Scientist: The target is flavodoxin/ferredoxin oxidoreductase subunit gamma: MLNEIICAGFGGQGVLTAGKIIMYVAYKAEKKITWFPSYGNEMRGGSANCNVVVSDEKIANPCVKNPDILLGMNSVSVDKYESLMKKNGYMFVNESLVSKDRKYREDINVIRVPVTEIAQNLGNEKAANICMLGAMVKNLDLFTKEEFENGMCEYFENQGKGKFNSKNVEAFEAGYDYE

The starting minibinder is: HMSDEEIIKEMSKLYKEISKLLNEKDSRKLAREYFEMIQEMQGMPLEEQLKILKKMLKKVKAN

Modelled complex:
Amino acid sequence: MLNEIICAGFGGQGVLTAGKIIMYVAYKAEKKITWFPSYGNEMRGGSANCNVVVSDEKIANPCVKNPDILLGMNSVSVDKYESLMKKNGYMFVNESLVSKDRKYREDINVIRVPVTEIAQNLGNEKAANICMLGAMVKNLDLFTKEEFENGMCEYFENQGKGKFNSKNVEAFEAGYDYE
Amino acid sequence: HMSDEEIIKEMSKLYKEISKLLNEKDSRKLAREYFEMIQEMQGMPLEEQLKILKKMLKKVKAN
């Protein structure tokens, strides 16, 4: 299988970290992977995105032109990438920062989750990206819940940040369980 | 010298080139080293990250 993923948002929304977590989990699952970022001006709240490709087979091109999966953390990112998505792709929208009245393509699957508000309500506002990963795992067959949680926890443990993993799992499961 | 914006643009080019070469070589050892490099340089100044990426590119080309 082949999954072409874009994670996009403002700098400071953890979109590059979301992609790194996906990359690490896919690596642990012995998948072929690529990851590369494109930054905006992070110090001034510029745009950031990264390209993640996960495949059972050799990846011909690491550049994602027409994503299967978009994690869209703000309206600018959704506006930029919606028209580029493959038919039947999955677009995960941070409804906290994108108008509830916005209309979307009818040939894609749009999953709206207010991940910023959810993270804030958990007292963990920096974890909106992790909350969105929970929604992604719930709605796709790319990873099991347990596989992704374990890999995510290992990702943070490898950086000496394992003490935050109970809160990371809480944010992930809030996104996973969101209706 | 180089602004943060110029460094970020160059880093993005290096990441893309490294990722393409890693796919061509299809080596789990190089993929692991790439992941470890990304983890180790998190939080470093951008100029230092750029230097590490240049070294990684040379390593991948040599293998």
């Amino acid at each position: 299988m082949l999954n072409e993923i874009i994670c996009a948002g403002f700098g400071g929304q953890g979109v590059l970290t979301a992609g790194k977590i996906i990359m690490y989990v896919a690596y642990k699952a012995e998948k072929k992977i690529t990851w590369f970022p494109s930054y905006g001006n992070e110090m001034r709240g510029g745009s950031a995105n990264c390209n993640v490709v996960v495949s059972d087979e050799k990846i011909a091109n690491p550049c994602v032109k027409n994503p299967d999966i978009l994690l869209g953390m703000n309206s600018v990112s959704v506006d930029k990438y919606e028209s580029l998505m493959k038919k039947n792709g999955y677009m995960f929208v941070n409804e906290s920062l994108v108008s509830k009245d916005r209309k979307y393509r009818e040939d894609i699957n749009v999953i709206r989750v207010p991940v910023t508000e959810i993270a804030q309500n958990l007292g963990n506002e920096k974890a909106a990206n992790i909350c969105m990963l929970g929604a992604m795992v719930k709605n796709l067959d790319l990873f099991t819940k347990e596989e992704f949680e374990n890999g995510m926890c290992e990702y943070f443990e490898n950086q000496g940040k394992g003490k935050f993993n109970s809160k990371n799992v809480e944010a992930f499961e809030a996104g996973y369980d969101y209706e | 010298h180089m602004s943060d914006e110029e460094i970020i643009k160059e880093m993005s080019k290096l990441y893309k080139e490294i990722s393409k070469l890693l796919n061509e070589k299809d080596s789990r050892k190089l993929a692991r080293e790439y992941f470890e490099m990304i983890q180790e340089m998190q939080g470093m100044p951008l100029e230092e990250q750029l230097k590490i990426l240049k070294k990684m590119l040379k390593k991948v080309k040599a293998n």

All structures and outcomes here are computed predictions, not laboratory measurements.

Is the effect on affinity of the binder changes Ser19Ile, Lys20Arg, Glu24Leu and Gln39Arg positive, negative or null?

Colleague: Negative, by prediction, so the starting design remains the incumbent. Its Ser19 hydrogen-bonds to the backbone of target Trp35, its Lys20 rests on target Pro62, and its Glu24 backbone and Gln39 bond to target Lys58 and Gln159, respectively. The variant has no reliable modelled placement, and no single change can be blamed.

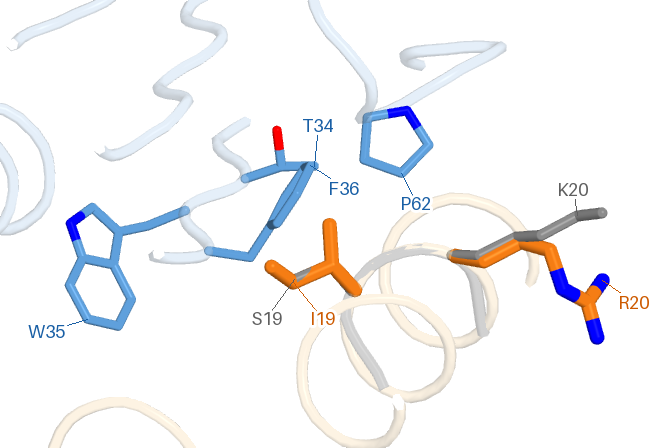
Ser19Ile and Lys20Arg overlaid on the earlier pose near target Thr34, Trp35, Phe36 and Pro62, with old side chains gray, new ones orange and target residues blue. Only one of the repeated predictions is pictured each time, with dashes for its possible hydrogen bonds; a bond that most other predictions lack is treated as absent in the text.

Scientist: What is the verdict on Glu24Phe with Ile38Lys: tighter, looser or the same binding?

Colleague: Looser, as modelled. Binder Ile38, on the second helix, sits against target Lys20, Met23 and Trp35. Lysine would bring a positive charge to a greasy patch beside another lysine. That may explain the loss, but the variant's pose is uncertain and Glu24Phe could contribute.

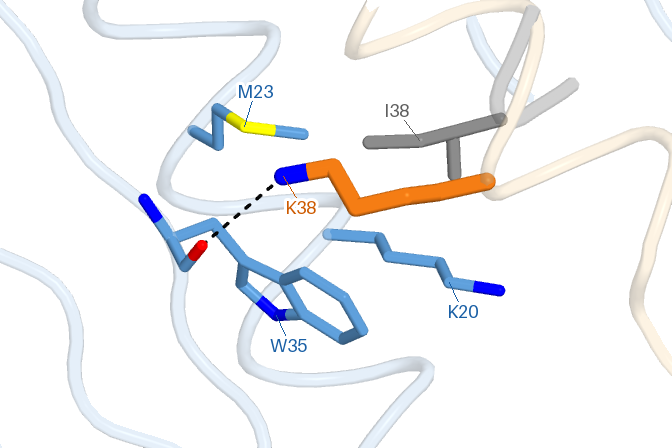
Ile38Lys with target Lys20, Met23 and Trp35.

Scientist: Does the Tyr15Leu variant bind more poorly than the incumbent, or not?

Colleague: It does, according to the prediction. Binder Tyr15, on the first helix, spreads across target Trp35, Phe36 and Pro37. Leucine may fit that surface less well than a flat ring, though there is no dependable pose to show how.

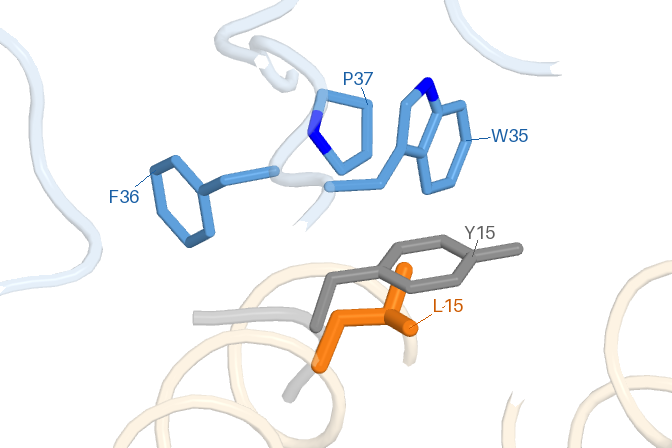
Tyr15Leu with target Trp35, Phe36 and Pro37.

Scientist: Does binding get worse or better with Lys16Met?

Colleague: Neither is expected, so the incumbent stays. Binder Lys16 lies against target Phe36 and Cys63. Methionine offers a similarly long chain without the charge, which suggests the charge matters little, although the variant cannot be placed with confidence.

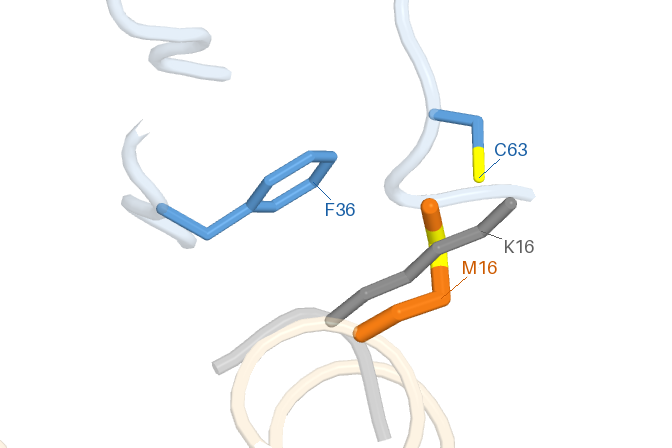
Lys16Met with target Phe36 and Cys63.

Scientist: Is binding preserved, improved or reduced following Glu5Gly, Asn23Asp, Arg28Ala and Gln39Glu?

Colleague: Reduced, in the prediction. Binder Glu5 has no steady partner, but Asn23 touches target Ile59, Arg28 bonds to the backbone of target Tyr27, and Gln39 meets target Tyr155 and Gln159. Alanine cannot replace arginine's side-chain bond, and the new acids may be costly to shield from water. With no trustworthy pose, these remain guesses.

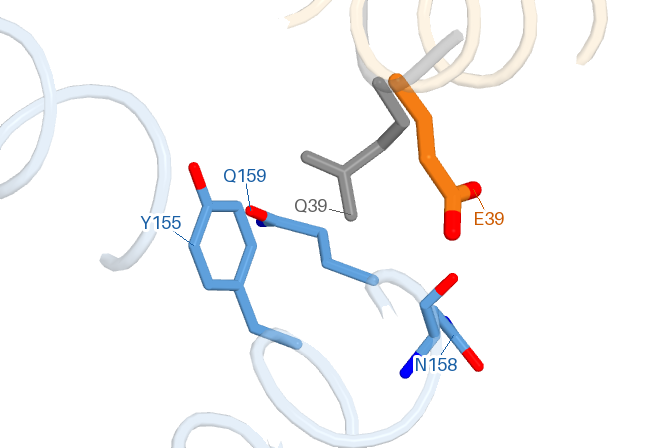
Gln39Glu overlaid on the earlier pose near target Tyr155, Asn158 and Gln159.

Scientist: Is the effect of Ser19Tyr on affinity positive, negative or null?

Colleague: The computed effect is negative. The binder's small serine fits beside target Pro62 while bonding to the backbone of target Trp35. The variant finds no convincing placement; I infer that tyrosine, perhaps like isoleucine earlier, is too bulky where the helix comes so close.

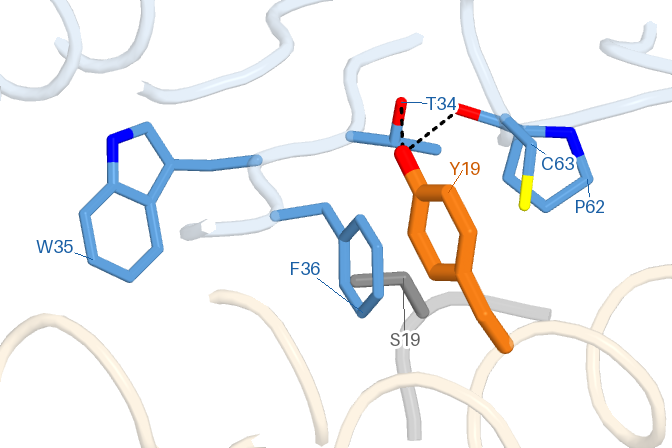
Ser19Tyr with target Thr34, Trp35, Phe36, Pro62 and Cys63.

Scientist: Give a verdict on Tyr15Met, Glu24Phe, Phe35Trp and Ile38Trp: tighter, looser or the same?

Colleague: Looser is the prediction. Binder Phe35 nestles among target Met23, Tyr24 and Tyr155, and binder Ile38 shares that methionine. Two tryptophans might overcrowd the patch. However, the binder also loses its Tyr15 ring and the new arrangement is unresolved, so the cause stays open.

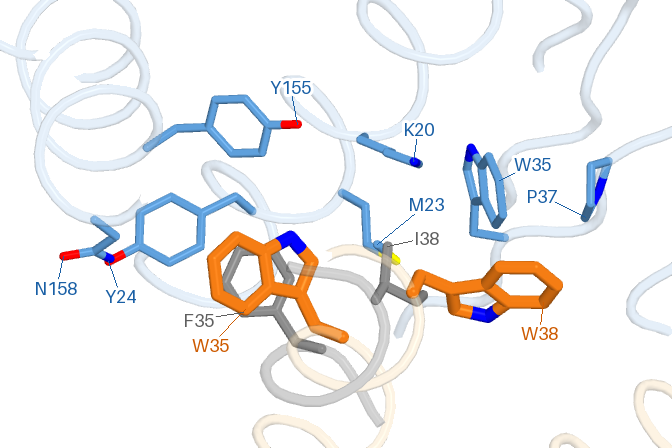
Phe35Trp and Ile38Trp with target Lys20, Met23, Tyr24, Trp35 and Tyr155.

Scientist: Does the Asn23Ala variant bind more poorly than the incumbent, or not?

Colleague: No, it is predicted to bind far more strongly, and it becomes the incumbent. Binder residue 23 touches target Ile59 before and after, while Asp26 in the binder's loop gains contact with target Lys58. Alanine favors helices and presents a methyl group to the isoleucine in place of a polar amide, which plausibly explains the gain.

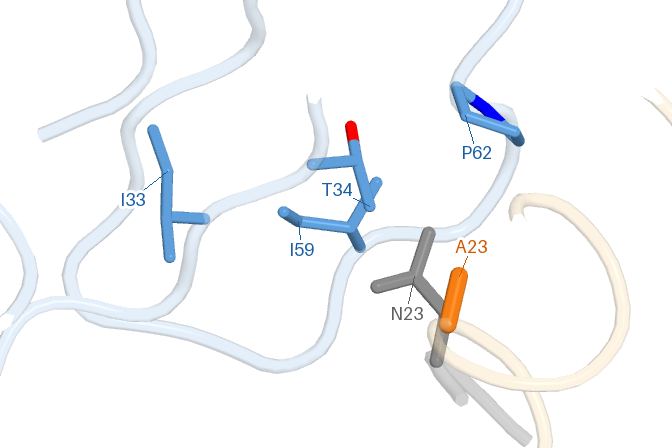
Asn23Ala with target Ile33, Thr34, Ile59 and Pro62.

Scientist: Does binding get worse or better with Ser12Gly and Tyr15Ile?

Colleague: Far worse, as modelled, with no credible pose. In the incumbent, Ser12 only grazes target Tyr39, and Tyr15 covers target Trp35 and Pro37. Glycine may loosen the helix, and isoleucine, branched near the backbone, may sit awkwardly on that surface. Their effects cannot be separated.

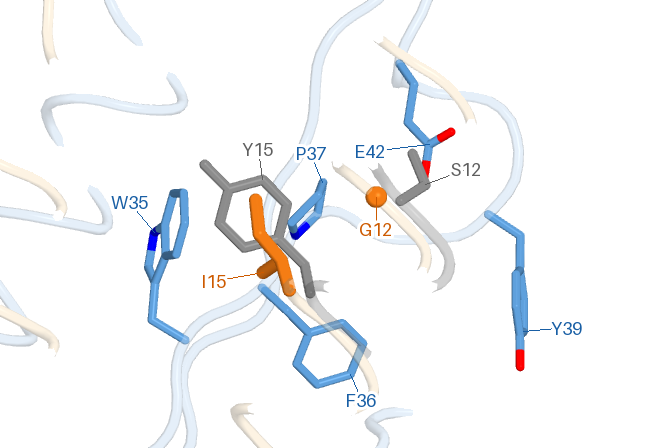
Tyr15Ile and Ser12Gly with target Trp35, Phe36, Pro37, Tyr39 and Glu42.

Scientist: Is binding preserved, improved or reduced following Ile38Arg?

Colleague: Predicted binding is greatly reduced. Binder Ile38 leans on target Lys20 and Trp35, whereas the arginine variant has no settled placement. This change stands alone, so it strengthens the inference that positive charge is unwelcome beside that lysine and its nonpolar neighbors.

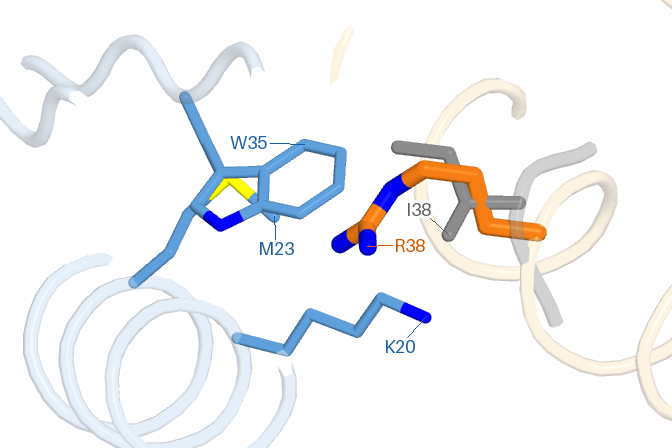
Ile38Arg with target Lys20, Met23 and Trp35.

Scientist: Is the effect of Ile8Leu with Ile38Leu positive, negative or null?

Colleague: Positive for computed affinity, and both changes carry forward. Binder residue 8 keeps target Tyr39 but loses target Met43; residue 38 keeps target Trp35 but loses target Lys20. The contacts therefore do not explain the gain. Leucine's greater preference for helices might, at either position.

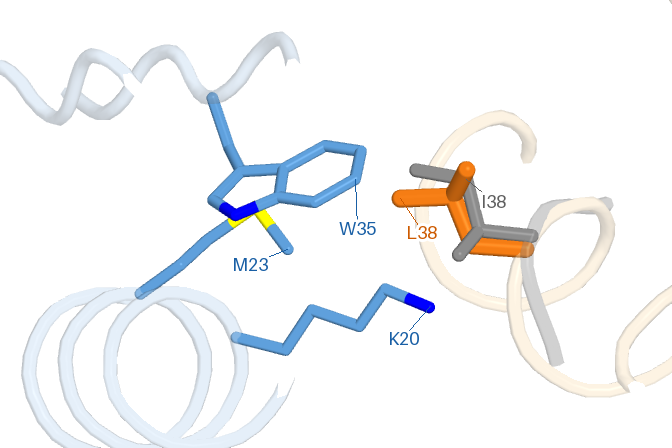
Ile38Leu with target Lys20, Met23 and Trp35.

Scientist: Your verdict on binder Lys20Tyr: tighter, looser or the same?

Colleague: About the same, by prediction, so lysine stays. Tyrosine keeps the contact with target Pro62, reaches target Cys63 and hydrogen-bonds to target Asn61. Added contacts need not help, perhaps because a new hydrogen bond merely replaces one with water.

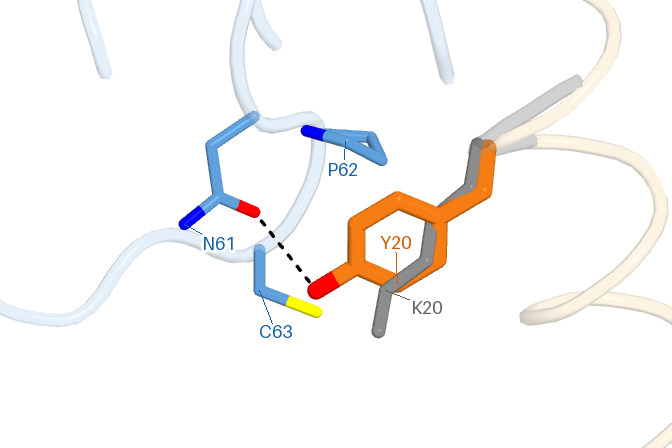
Lys20Tyr with target Asn61, Pro62 and Cys63.

Scientist: Does the Lys13Arg variant bind more poorly than the incumbent, or not?

Colleague: No, modelled binding is comparable, and the change is not kept. Neither side chain at this first-helix position holds a steady contact with the target, and the charge is unchanged.

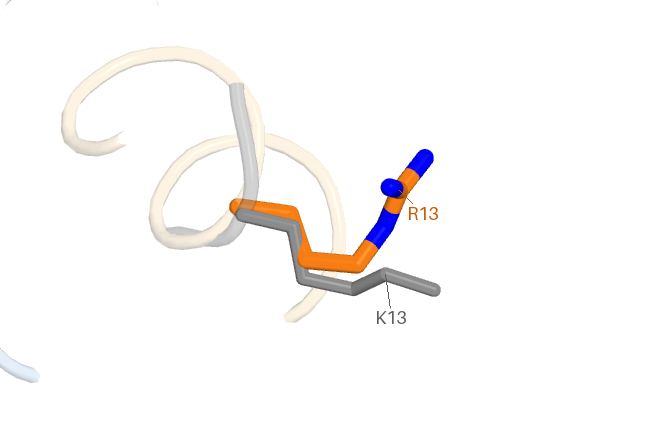
Lys13Arg, with no target residue close enough to draw.

Scientist: Does binding get worse or better with Lys16Leu and Tyr34Arg?

Colleague: Neither, in the prediction, so the incumbent stands. Binder Leu16 meets target Phe36 and Cys63 as lysine does, and binder Arg34 takes over tyrosine's bond to the backbone of target Trp35. Elsewhere, binder Ala31 reaches target Tyr27 and binder Gln39 bonds to the backbone of target Asn158, without evident net benefit.

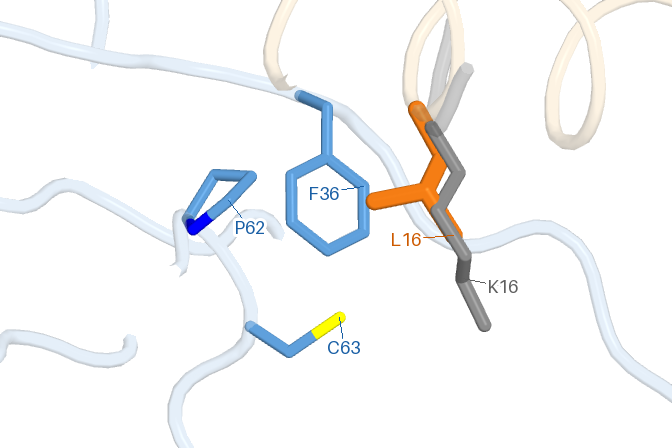
Lys16Leu with target Phe36, Pro62 and Cys63.

Scientist: Is binding preserved, improved or reduced following Glu5Tyr and Gln42Arg?

Colleague: Preserved, as computed, and neither is adopted. Binder residue 5 goes from no steady contact to brushing target Asn41 and Arg44. In the binder's loop, Gln42 only skims the surface, while Arg42 rests on target Gln159 but approaches target Lys161. Repulsion may offset the closer fit.

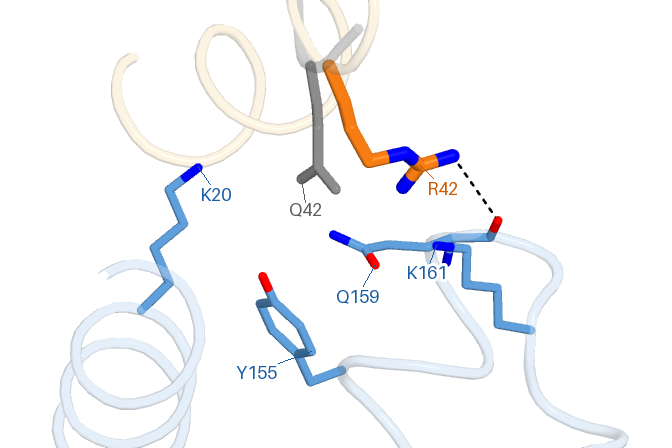
Gln42Arg with target Lys20, Tyr155, Gln159 and Lys161.

Scientist: Is the effect of Lys16Arg, Ser19Asp, Arg32Trp and Gln42Ala positive, negative or null?

Colleague: Strongly negative, by prediction, leaving no reliable pose. Binder Ser19 lies against target Phe36 and Pro62 and bonds to the backbone of target Trp35, a snug site that probably suits a charged aspartate poorly. The other changes may contribute, including the replacement of binder Arg32, which rests on target Tyr27.

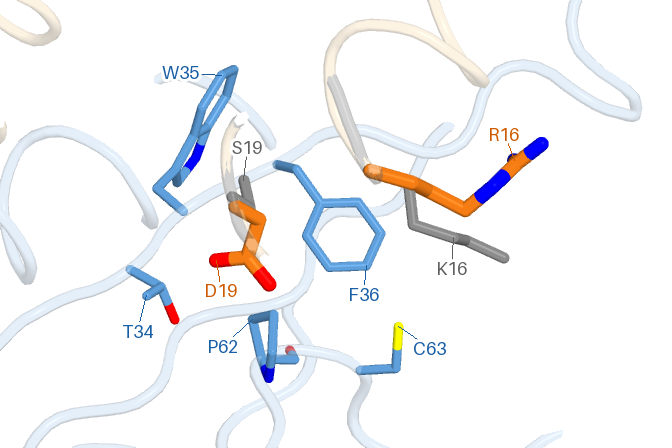
Ser19Asp and Lys16Arg overlaid on the earlier pose near target Thr34, Trp35, Phe36, Pro62 and Cys63.

Scientist: What is the verdict on Ser12Glu, Tyr15Ser, Ser19Ala and Phe35Ile: tighter, looser or the same?

Colleague: Tighter, as modelled, and all four enter the incumbent. Where binder Ser12 only grazes target Tyr39, Glu12 hydrogen-bonds to that residue's backbone and to target Ser38. Binder Ser15 touches target Phe36 and Pro37, giving up target Trp35 and Tyr39. Binder Ala19 loses serine's hydrogen bond but stays against target Phe36 and Pro62. Binder Ile35 keeps target Met23 and Tyr24 and trades target Tyr155 for Tyr27.

Elsewhere, binder Lys9 bonds to the backbone of target Tyr39, binder Arg28 forms a salt bridge with target Glu30, and binder Ala31 meets target Tyr27. No change earns the credit alone, but in this combination the binder evidently needs neither the Tyr15 ring nor the Ser19 hydroxyl.

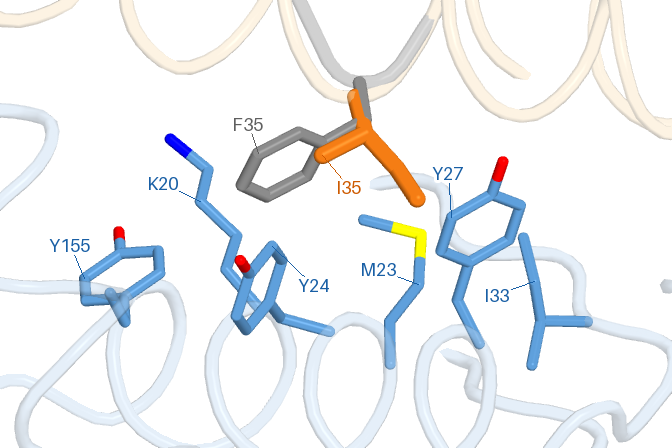
Phe35Ile with target Lys20, Met23, Tyr24, Tyr27, Ile33 and Tyr155.

Scientist: Does the variant with Ser15Glu, Ala19Gly, Asp26Tyr and Ile35Val bind more poorly than the incumbent, or not?

Colleague: Yes, weaker binding is predicted, so the incumbent holds. Binder Gly19 loses target Phe36, Val35 loses target Met23, and Tyr26 swaps the salt bridge with target Lys32 for bonds to the backbone of target Lys31 and Ile33. Binder Glu15 gains a bond to target Tyr39, but the bonds from binder Lys9 and Glu24 vanish. The lost packing and charge pairing may outweigh the new contacts.

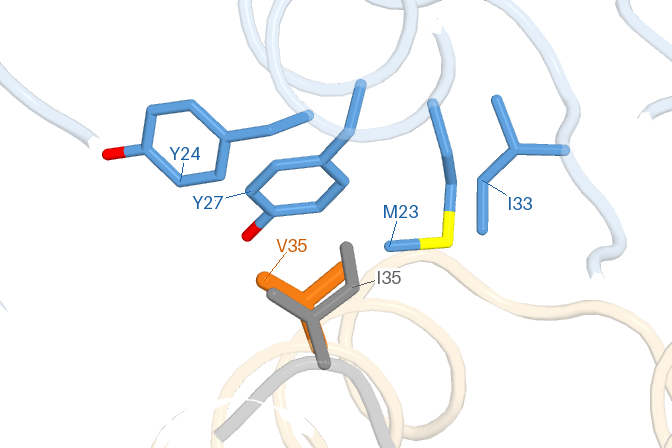
Ile35Val with target Met23, Tyr24, Tyr27 and Ile33.

Scientist: Which design is best overall?

Colleague: The one carrying Ile8Leu, Ser12Glu, Tyr15Ser, Ser19Ala, Asn23Ala, Phe35Ile and Ile38Leu. It has a confidently modelled interface and is predicted to bind far better than the start.

Its sequence is: HMSDEEILKEMEKLSKEIAKLLAEKDSRKLAREYIEMLQEMQGMPLEEQLKILKKMLKKVKAN

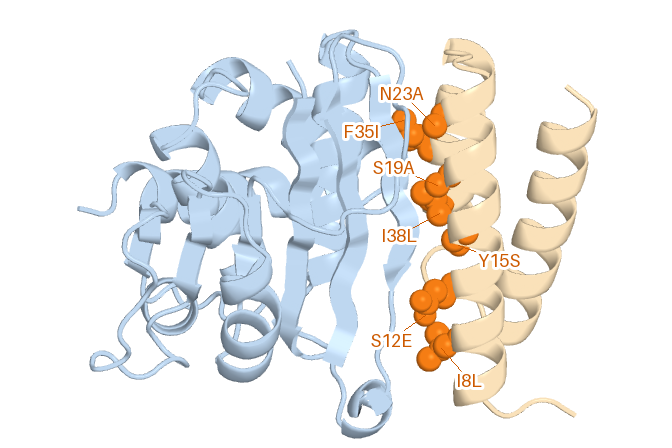
The whole final complex, with the target pale blue, the binder pale orange and side chains that differ from the start as orange spheres.

Scientist: What does this target want from a binder?

Colleague: On the first helix, the predictions favor alanine at 23 against target Ile59, the only gain traced to a single change, and a small residue at 19 against target Phe36 and Pro62. Leucine at 8, glutamate at 12 and serine at 15 line the target from Phe36 to Tyr39, though each is supported only in combination.

On the second helix, they favor medium-sized nonpolar side chains: isoleucine at 35 against target Met23, Tyr24 and Tyr27, and leucine at 38 against target Trp35. The best design also pairs binder Asp26 and Arg28 with target Lys32 and Glu30, respectively. Binder positions 16, 20 and 34 touch the target but tolerate some substitution.

The predictions argue against positive charge at 38, bulk at 19, and leucine in place of tyrosine at 15. More tentatively, since these come with other changes, they disfavor aspartate at 19 and glycine at 12 or 19.